Nanobody design against an Actinomycetota DUF3107 family protein

The target was a DUF3107 family protein from Actinomycetota.

Target sequence: MSDKLKAVIQLKGTSKEYTLEIENKSNFLEEIKIAIKENDIFEFSDDEGEYAIIGASISSIEFINPEGEKKAGF

Starting nanobody, numbered sequentially along the chain: DVQLVESGGGSVQAGGSLRLSCAASGRTSRLRSVAWFRQAPGKEREFVVAIGLRAGSTSYADSVKGRFTISVDNAKDTVYLQMNSLKPEDTAVYYCAANTLYEADYSKARYWGLGTQVTVSS

Here is the predicted structure of the unmutated complex.
Amino acid sequence: MSDKLKAVIQLKGTSKEYTLEIENKSNFLEEIKIAIKENDIFEFSDDEGEYAIIGASISSIEFINPEGEKKAGF
Amino acid sequence: DVQLVESGGGSVQAGGSLRLSCAASGRTSRLRSVAWFRQAPGKEREFVVAIGLRAGSTSYADSVKGRFTISVDNAKDTVYLQMNSLKPEDTAVYYCAANTLYEADYSKARYWGLGTQVTVSS
Repeated sequence: MSDKLKAVIQLKGTSKEYTLEIENKSNFLEEIKIAIKENDIFEFSDDEGEYAIIGASISSIEFINPEGEKKAGF
Repeated sequence: DVQLVESGGGSVQAGGSLRLSCAASGRTSRLRSVAWFRQAPGKEREFVVAIGLRAGSTSYADSVKGRFTISVDNAKDTVYLQMNSLKPEDTAVYYCAANTLYEADYSKARYWGLGTQVTVSS
């Protein structure tokens, strides 16, 4: 079953956004924290291509739950 | 490039244990994740477990939680799968897979080993 949880990454100084599927918030955030802490790049892909962004350039991350899946009390 | 070689497979009775190894060679410094998959005859390949090589975060399939443990020996560029409390339904060819970028669907891994057979008899 495909994981439909998504993250939106915004970069400093621009309105450019990157949206990608993620496994879960905790594992994703640990990877982002390491990229920032080590002055490293974060590499990922989507249906249109592969991307490399500078961890330190990330300004915010928004998480989007699957739209077709609403659960009372979740 | 990267090559993955699995080892440690074999036959064991139900309730027993096995430890699989996935040795990576080549340009391994760019690897970001390693996963184990398995495939039984006549069945689709299924996800078992994955580990992020930088953060150490893990993800286990429900069917193996509490019985299987993934770990990494960075000095040997080797990932291990400790399999305890084995059941006949764990019988399969086990594959090691690795990727160089973040990818939530581990089945899209760029590098795959040839697999090692695990047989669990009752």

Every structure and binding effect described here was predicted by computer, and none was measured.

The first mutant, Y106H in the binder's CDR3, came out ahead of the starting design in the prediction. Tyr106 had hydrogen-bonded to Glu23, in a target loop, and rested against it. His106 kept the hydrogen bond without the packing, suggesting that a smaller polar ring was enough beside this carboxylate. The mutant became the parent sequence.

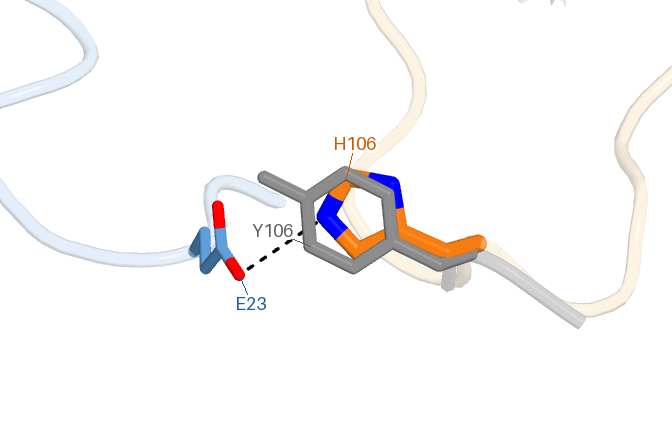
Y106H beside target Glu23, with the old side chain in gray, the new one in orange and target residues in blue. Throughout, dashed lines are the polar contacts of just the one model drawn; the text counts only contacts that most of the models share.

With L101I/Y102E, also in CDR3, the modelled interface deteriorated sharply, and the binder could no longer be placed reliably. Leu101 had lain against target Glu43, Phe44, Ser45 and Glu50. Tyr102 had nestled among target Leu20, Ile22, Phe28, Glu31, Phe42 and Phe44, hydrogen-bonding to the Glu23 backbone and pairing its own backbone with that of Glu43. A carboxylate probably suited this largely hydrophobic pocket poorly, although the replacements were not tested separately.

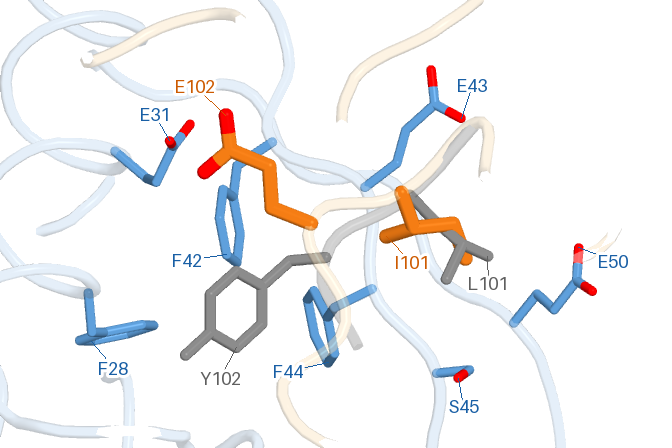
L101I/Y102E laid onto the earlier design's pose, near target Phe28, Phe42, Glu43 and Phe44.

R30E, in CDR1, outperformed the parent sequence in silico. Arg30 had formed a salt bridge with target Glu43, whereas Glu30 made no lasting contact. The binder's Arg54 now bridged to Glu43, and the backbones of Arg54 and Ala55 gained hydrogen bonds to target Glu31. The benefit may therefore have come indirectly, through a better seating of CDR2. The replacement was carried forward.

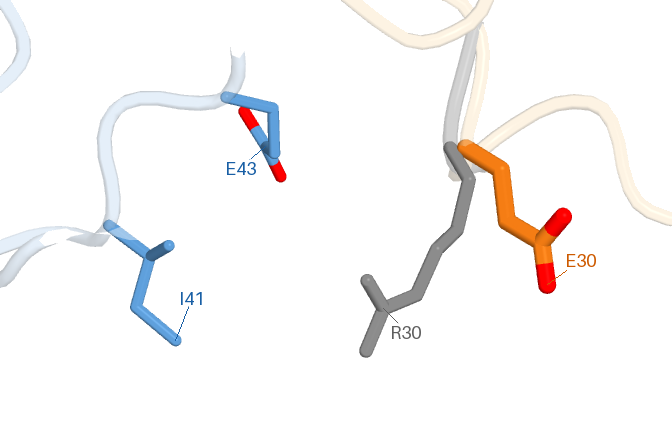
R30E with target Ile41 and Glu43.

The L101Y mutant was expected to be a much weaker binder than the parent sequence. Tyr101 touched the same target strand residues as leucine had, Glu43, Phe44, Ser45 and Glu50, while the backbone of the binder's Ser57 lost its hydrogen bond to target Glu31. The larger ring may have shifted the binder, but the contacts did little to explain so large a drop.

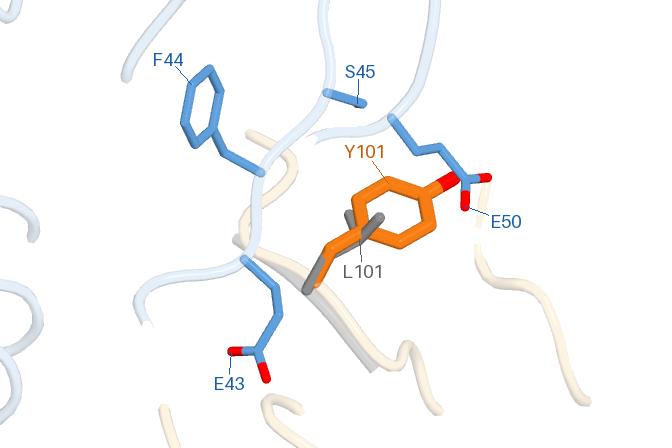
L101Y against target Glu43, Phe44, Ser45 and Glu50.

A55I, in CDR2, scored far below the parent sequence. Ala55 had sat against Glu30 and Glu31 of the target helix, with a backbone hydrogen bond to Glu31. Ile55 touched Asn27 and Glu30 instead and lacked that bond. The binder also lost the salt bridge from Arg32 to target Glu43, and Arg54's hydrogen bonds to target Glu31 and the Ile41 backbone. A branched side chain seemed to fit here only at its neighbours' expense.

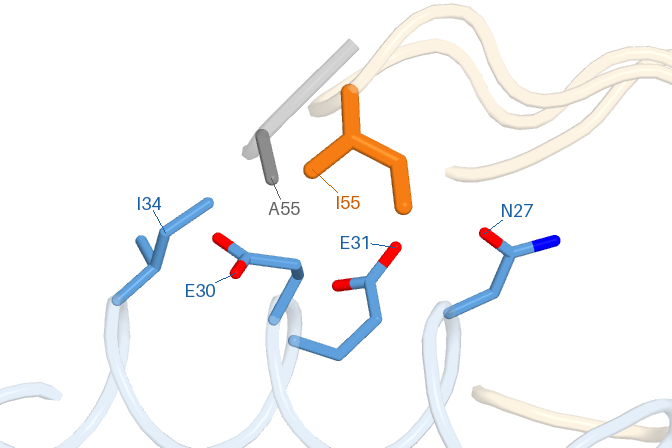
A55I beside target Asn27, Glu30, Glu31 and Ile34.

The double replacement L101S/Y102I fell far behind in the prediction, which yielded no trustworthy binding arrangement. Serine offered little of leucine's nonpolar surface to the target strand around Phe44. Isoleucine was hydrophobic, but lacked tyrosine's reach toward target Phe28 and Phe42 and had no hydroxyl for hydrogen bonding. Either loss, or both, could have unseated CDR3.

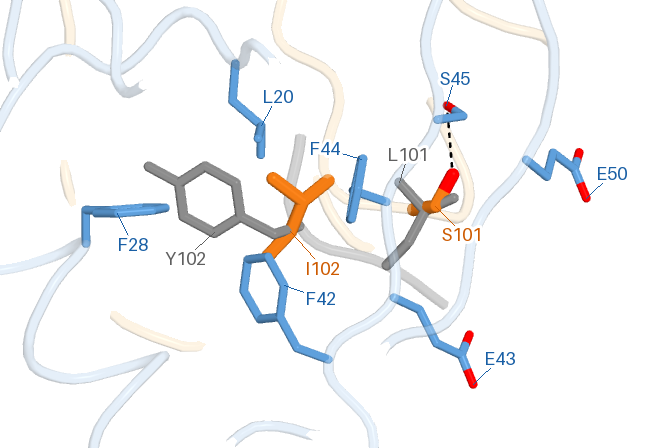
L101S/Y102I with target Leu20, Phe28, Phe42 and the strand from Glu43 to Ser45.

For S57I/T58L, in CDR2, the modelled interface deteriorated greatly. Ser57 had hydrogen-bonded to target Asn27 and Glu31, while Ile57 merely leaned against Asn27 and Glu30. Position 58 only grazed Asn27, whether threonine or leucine. The backbone bonds from binder residues 54, 55 and 57 to Glu31 disappeared, as did Tyr102's contact with target Phe44. Removing a small hydroxyl beside a polar helix face was the likelier cause, though it was not isolated.

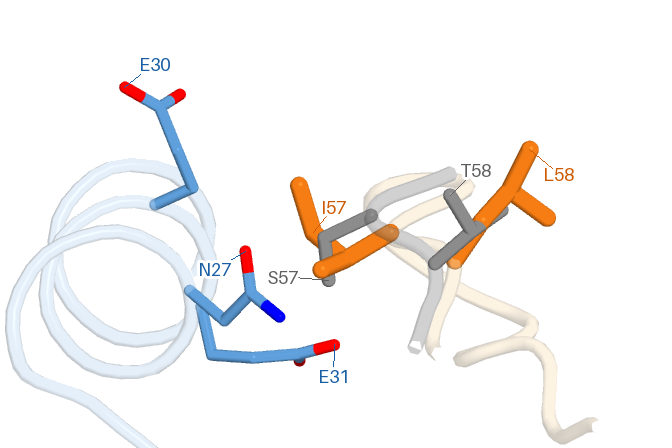
S57I/T58L beside target Asn27, Glu30 and Glu31.

E103N, in CDR3, underperformed the parent sequence by a wide margin in silico. Glu103 had hydrogen-bonded to target Ser45. Asn103 bonded to the backbones of Glu21 and Ser45 and touched Phe44. Elsewhere, the binder's Arg32 and Arg54 left target Glu43 and gained salt bridges to Asp40 and Glu38, respectively. Arg54 also released the Ile41 backbone, while the binder's Gly56 gained a backbone bond to target Glu31. The new contacts apparently did not make up for the arrangement around Glu43.

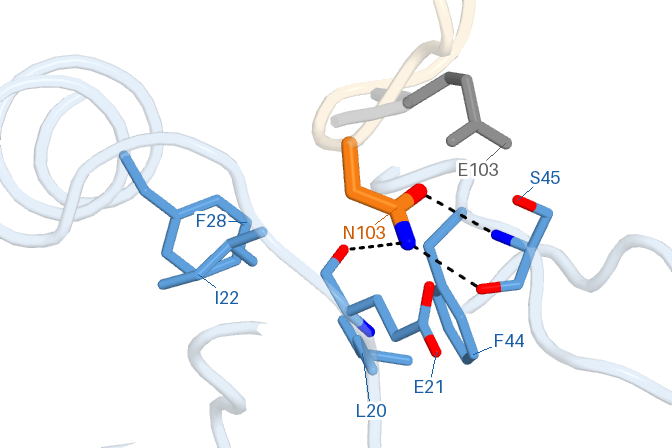
E103N among target Leu20, Glu21, Ile22, Phe28, Phe44 and Ser45.

Much weaker binding was predicted for L101I/A104H. Ile101 kept most of leucine's contacts but no longer reached target Glu50. In CDR3, Ala104 had rested against target Glu21, Ile22 and Glu23, and His104 added a contact with Lys4 and a hydrogen bond to Glu21. The backbones of the binder's Arg54 and Ser57 lost their bonds to target Glu31. The decline could not be assigned to either replacement alone.

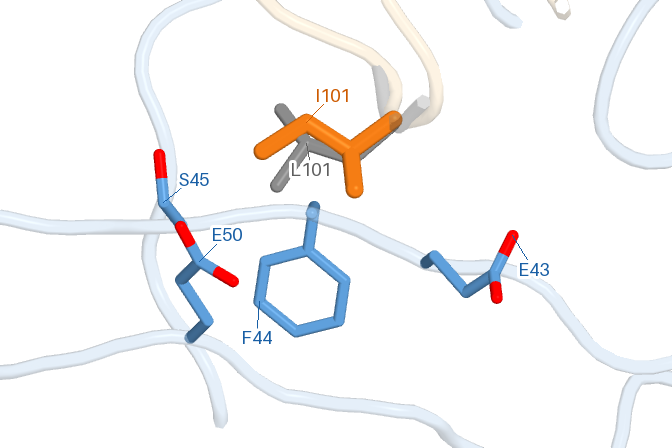
The L101I replacement against target Glu43, Phe44, Ser45 and Glu50.

A104K on its own came out far behind the parent sequence in the prediction. A positive charge might seem suited to target Glu21 and Glu23, but Lys104 formed no salt bridge and only touched the residues alanine had. The Arg54 and Ser57 backbone bonds to Glu31 were lost again. Together with the histidine mutant, this suggested that bulk at position 104 disturbed the fit.

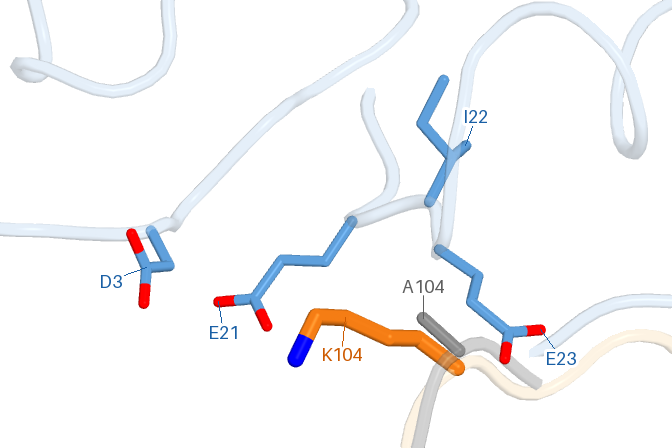
A104K near target Asp3, Glu21, Ile22 and Glu23.

V34M, in CDR1, scored about level with the parent sequence. Neither valine nor methionine made sustained contact with the target, consistent with a position that had little direct part in binding. Val34 was retained.

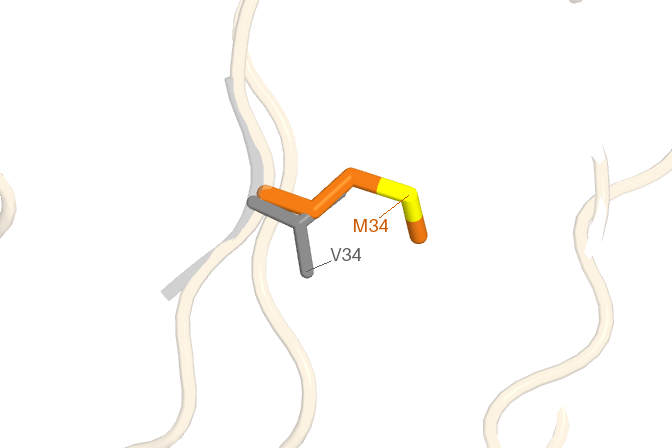
V34M, with no target residue close enough to be drawn.

With G52R/R110I, the modelled interface improved. In CDR2, Gly52 had only brushed target Glu31, whereas Arg52 lay against it and formed a salt bridge with Glu23. In CDR3, Ile110 gave up Arg110's salt bridge to target Glu50 and made no lasting contact. The binder's Tyr102 gained a hydrogen bond to target Asn27 and contact with Glu31, while Ala55 and the Arg54 and Ser57 backbones let go of Glu31. Those backbone bonds were thus dispensable here. An arginine between acidic residues plausibly explained the gain, but neither replacement was tested alone. Both entered the parent sequence.

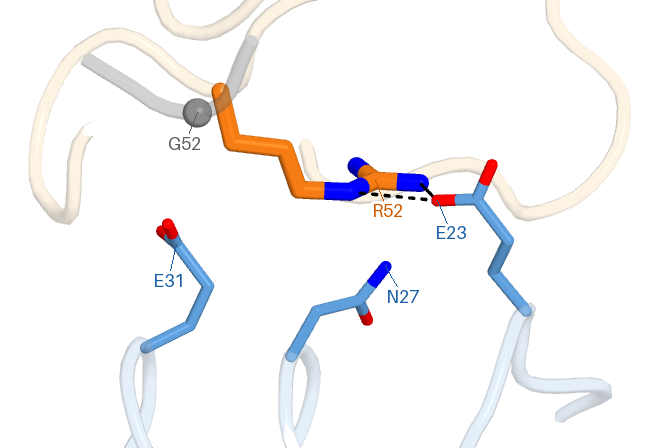
The G52R replacement with target Glu23, Asn27 and Glu31.

R32Y, in CDR1, was expected to bind far more weakly than this new parent sequence. Tyr32 traded arginine's salt bridge with target Glu43 for packing and a hydrogen bond at Glu31. The binder's Arg54 also lost Glu43, and Tyr102 lost its bond to target Asn27. Added contacts from Tyr102 to target Phe44 and from His106 to Glu23 did not compensate, suggesting that charge pairing at Glu43 mattered more.

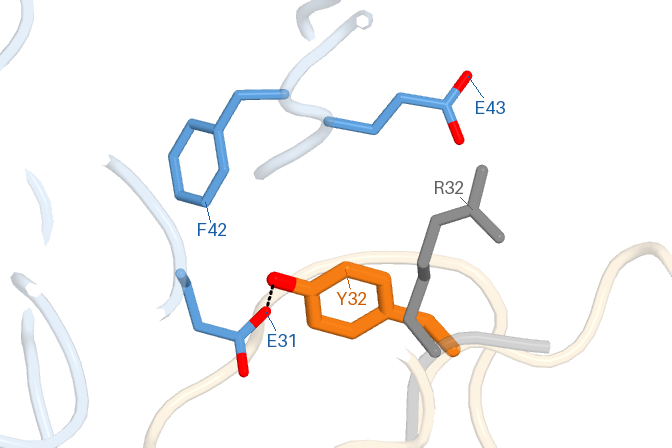
R32Y near target Glu31, Phe42 and Glu43.

A55I, repeated in the current background, underperformed in silico. Ala55 now touched only target Glu30, whereas Ile55 spread across Asn27, Glu30, Glu31 and Ile34, and the binder's Ser57 gained a hydrogen bond to Asn27. However, Arg32 and Arg54 lost their salt bridges to target Glu43, and Arg52 no longer lay against Glu31. Covering more of the helix seemed to displace more useful contacts.

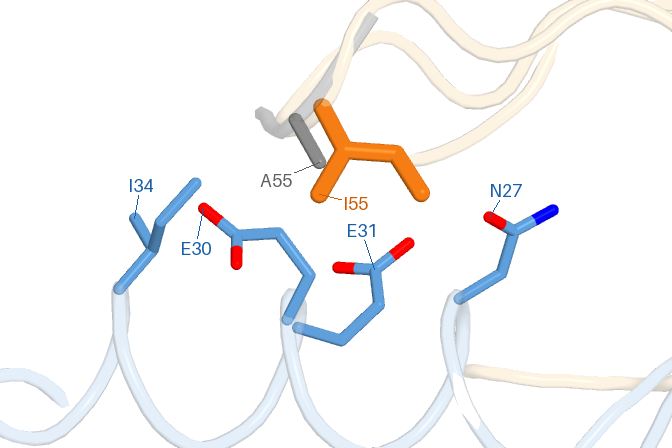
A55I in the Arg52 background, beside target Asn27, Glu30, Glu31 and Ile34.

The combination A55I/L101Y also scored below the parent sequence. Ile55 made the same broad helix contact, and Ser57 again bonded to target Asn27, while Tyr101 lacked leucine's contact with Glu50. The binder lost Arg52's packing against Glu31, Tyr102's bond to Asn27 and His106's bond to Glu23. Each replacement had been unfavorable alone, and pairing them did not reverse that.

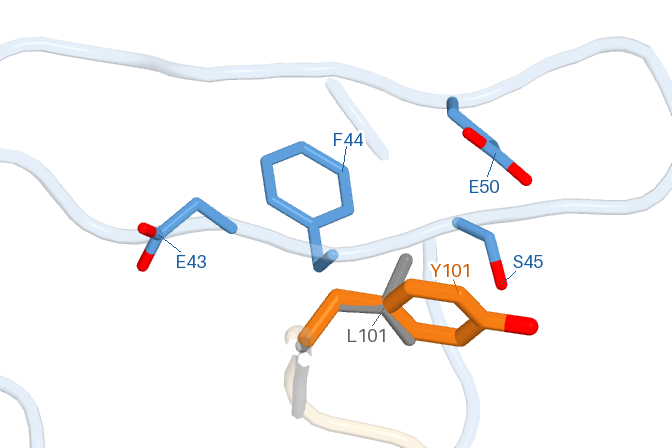
The L101Y replacement with target Glu43, Phe44, Ser45 and Glu50.

T100P, in CDR3, left the binder far behind the parent sequence in the prediction. Threonine and proline alike made only glancing contact with target Glu43. Yet the binder's Arg32 and Arg54 lost their salt bridges to that residue, and Leu101 lost contact with target Phe44. Proline restricts the backbone and lacks an amide hydrogen, so it may have distorted the loop just before Leu101 and Tyr102.

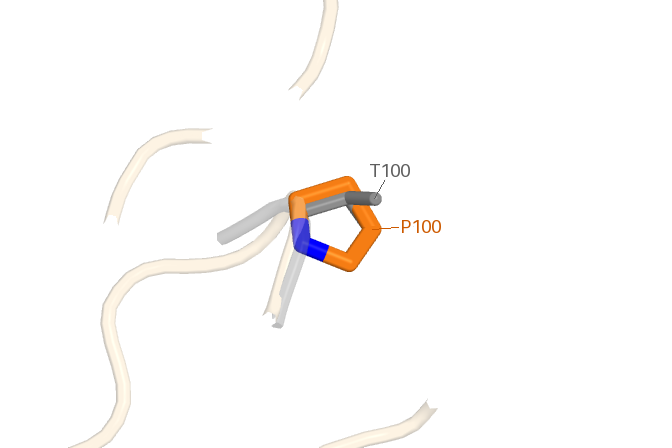
T100P, for which no target residue lay near enough to be drawn.

The best design overall carried R30E/G52R/Y106H/R110I. It scored far above the starting design, and its interface was predicted with confidence.

Final sequence: DVQLVESGGGSVQAGGSLRLSCAASGRTSELRSVAWFRQAPGKEREFVVAIRLRAGSTSYADSVKGRFTISVDNAKDTVYLQMNSLKPEDTAVYYCAANTLYEADHSKAIYWGLGTQVTVSS

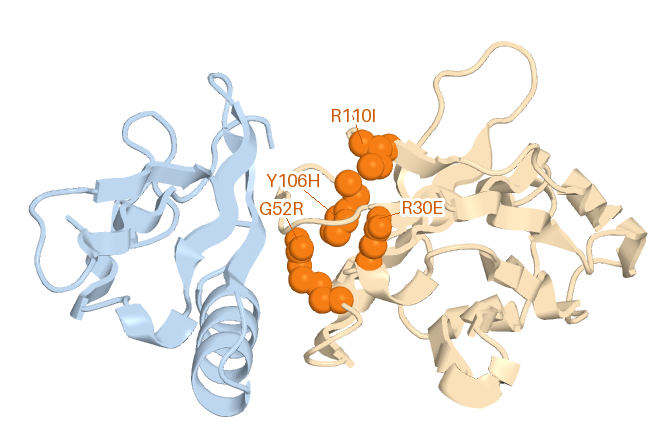
The final complex, with the target in pale blue, the binder in pale orange and side chains that differ from the start as orange spheres.

For this target, the predictions favored a hydrophobic CDR3 anchor surrounded by partners for acidic residues. The binder's Tyr102 sat among target Leu20, Ile22, Phe28 and Phe42 and paired its backbone with Glu43, while Leu101 covered the adjoining strand. Tyrosine and leucine remained the preferred choices there, although position 102 was only ever changed together with 101. Around them, the favored binder residues were Arg32 and Arg54 for target Glu43, with Arg54 also reaching Asp40, and Glu103 for Ser45. Target Glu23 was met by Arg52, His106 and the unvaried Ser59. Small side chains were preferred at binder positions 55 and 104, and probably a small polar one at 57.

The predictions argued against bulk at those positions, tyrosine at 101, proline at 100 and any replacement that left target Glu43 without its arginine partners. Positive charge was not useful everywhere, since lysine at 104 was unfavorable and the best design did without Arg30 and Arg110. Extra contacts at a replaced residue repeatedly counted for less than preserving the surrounding interface.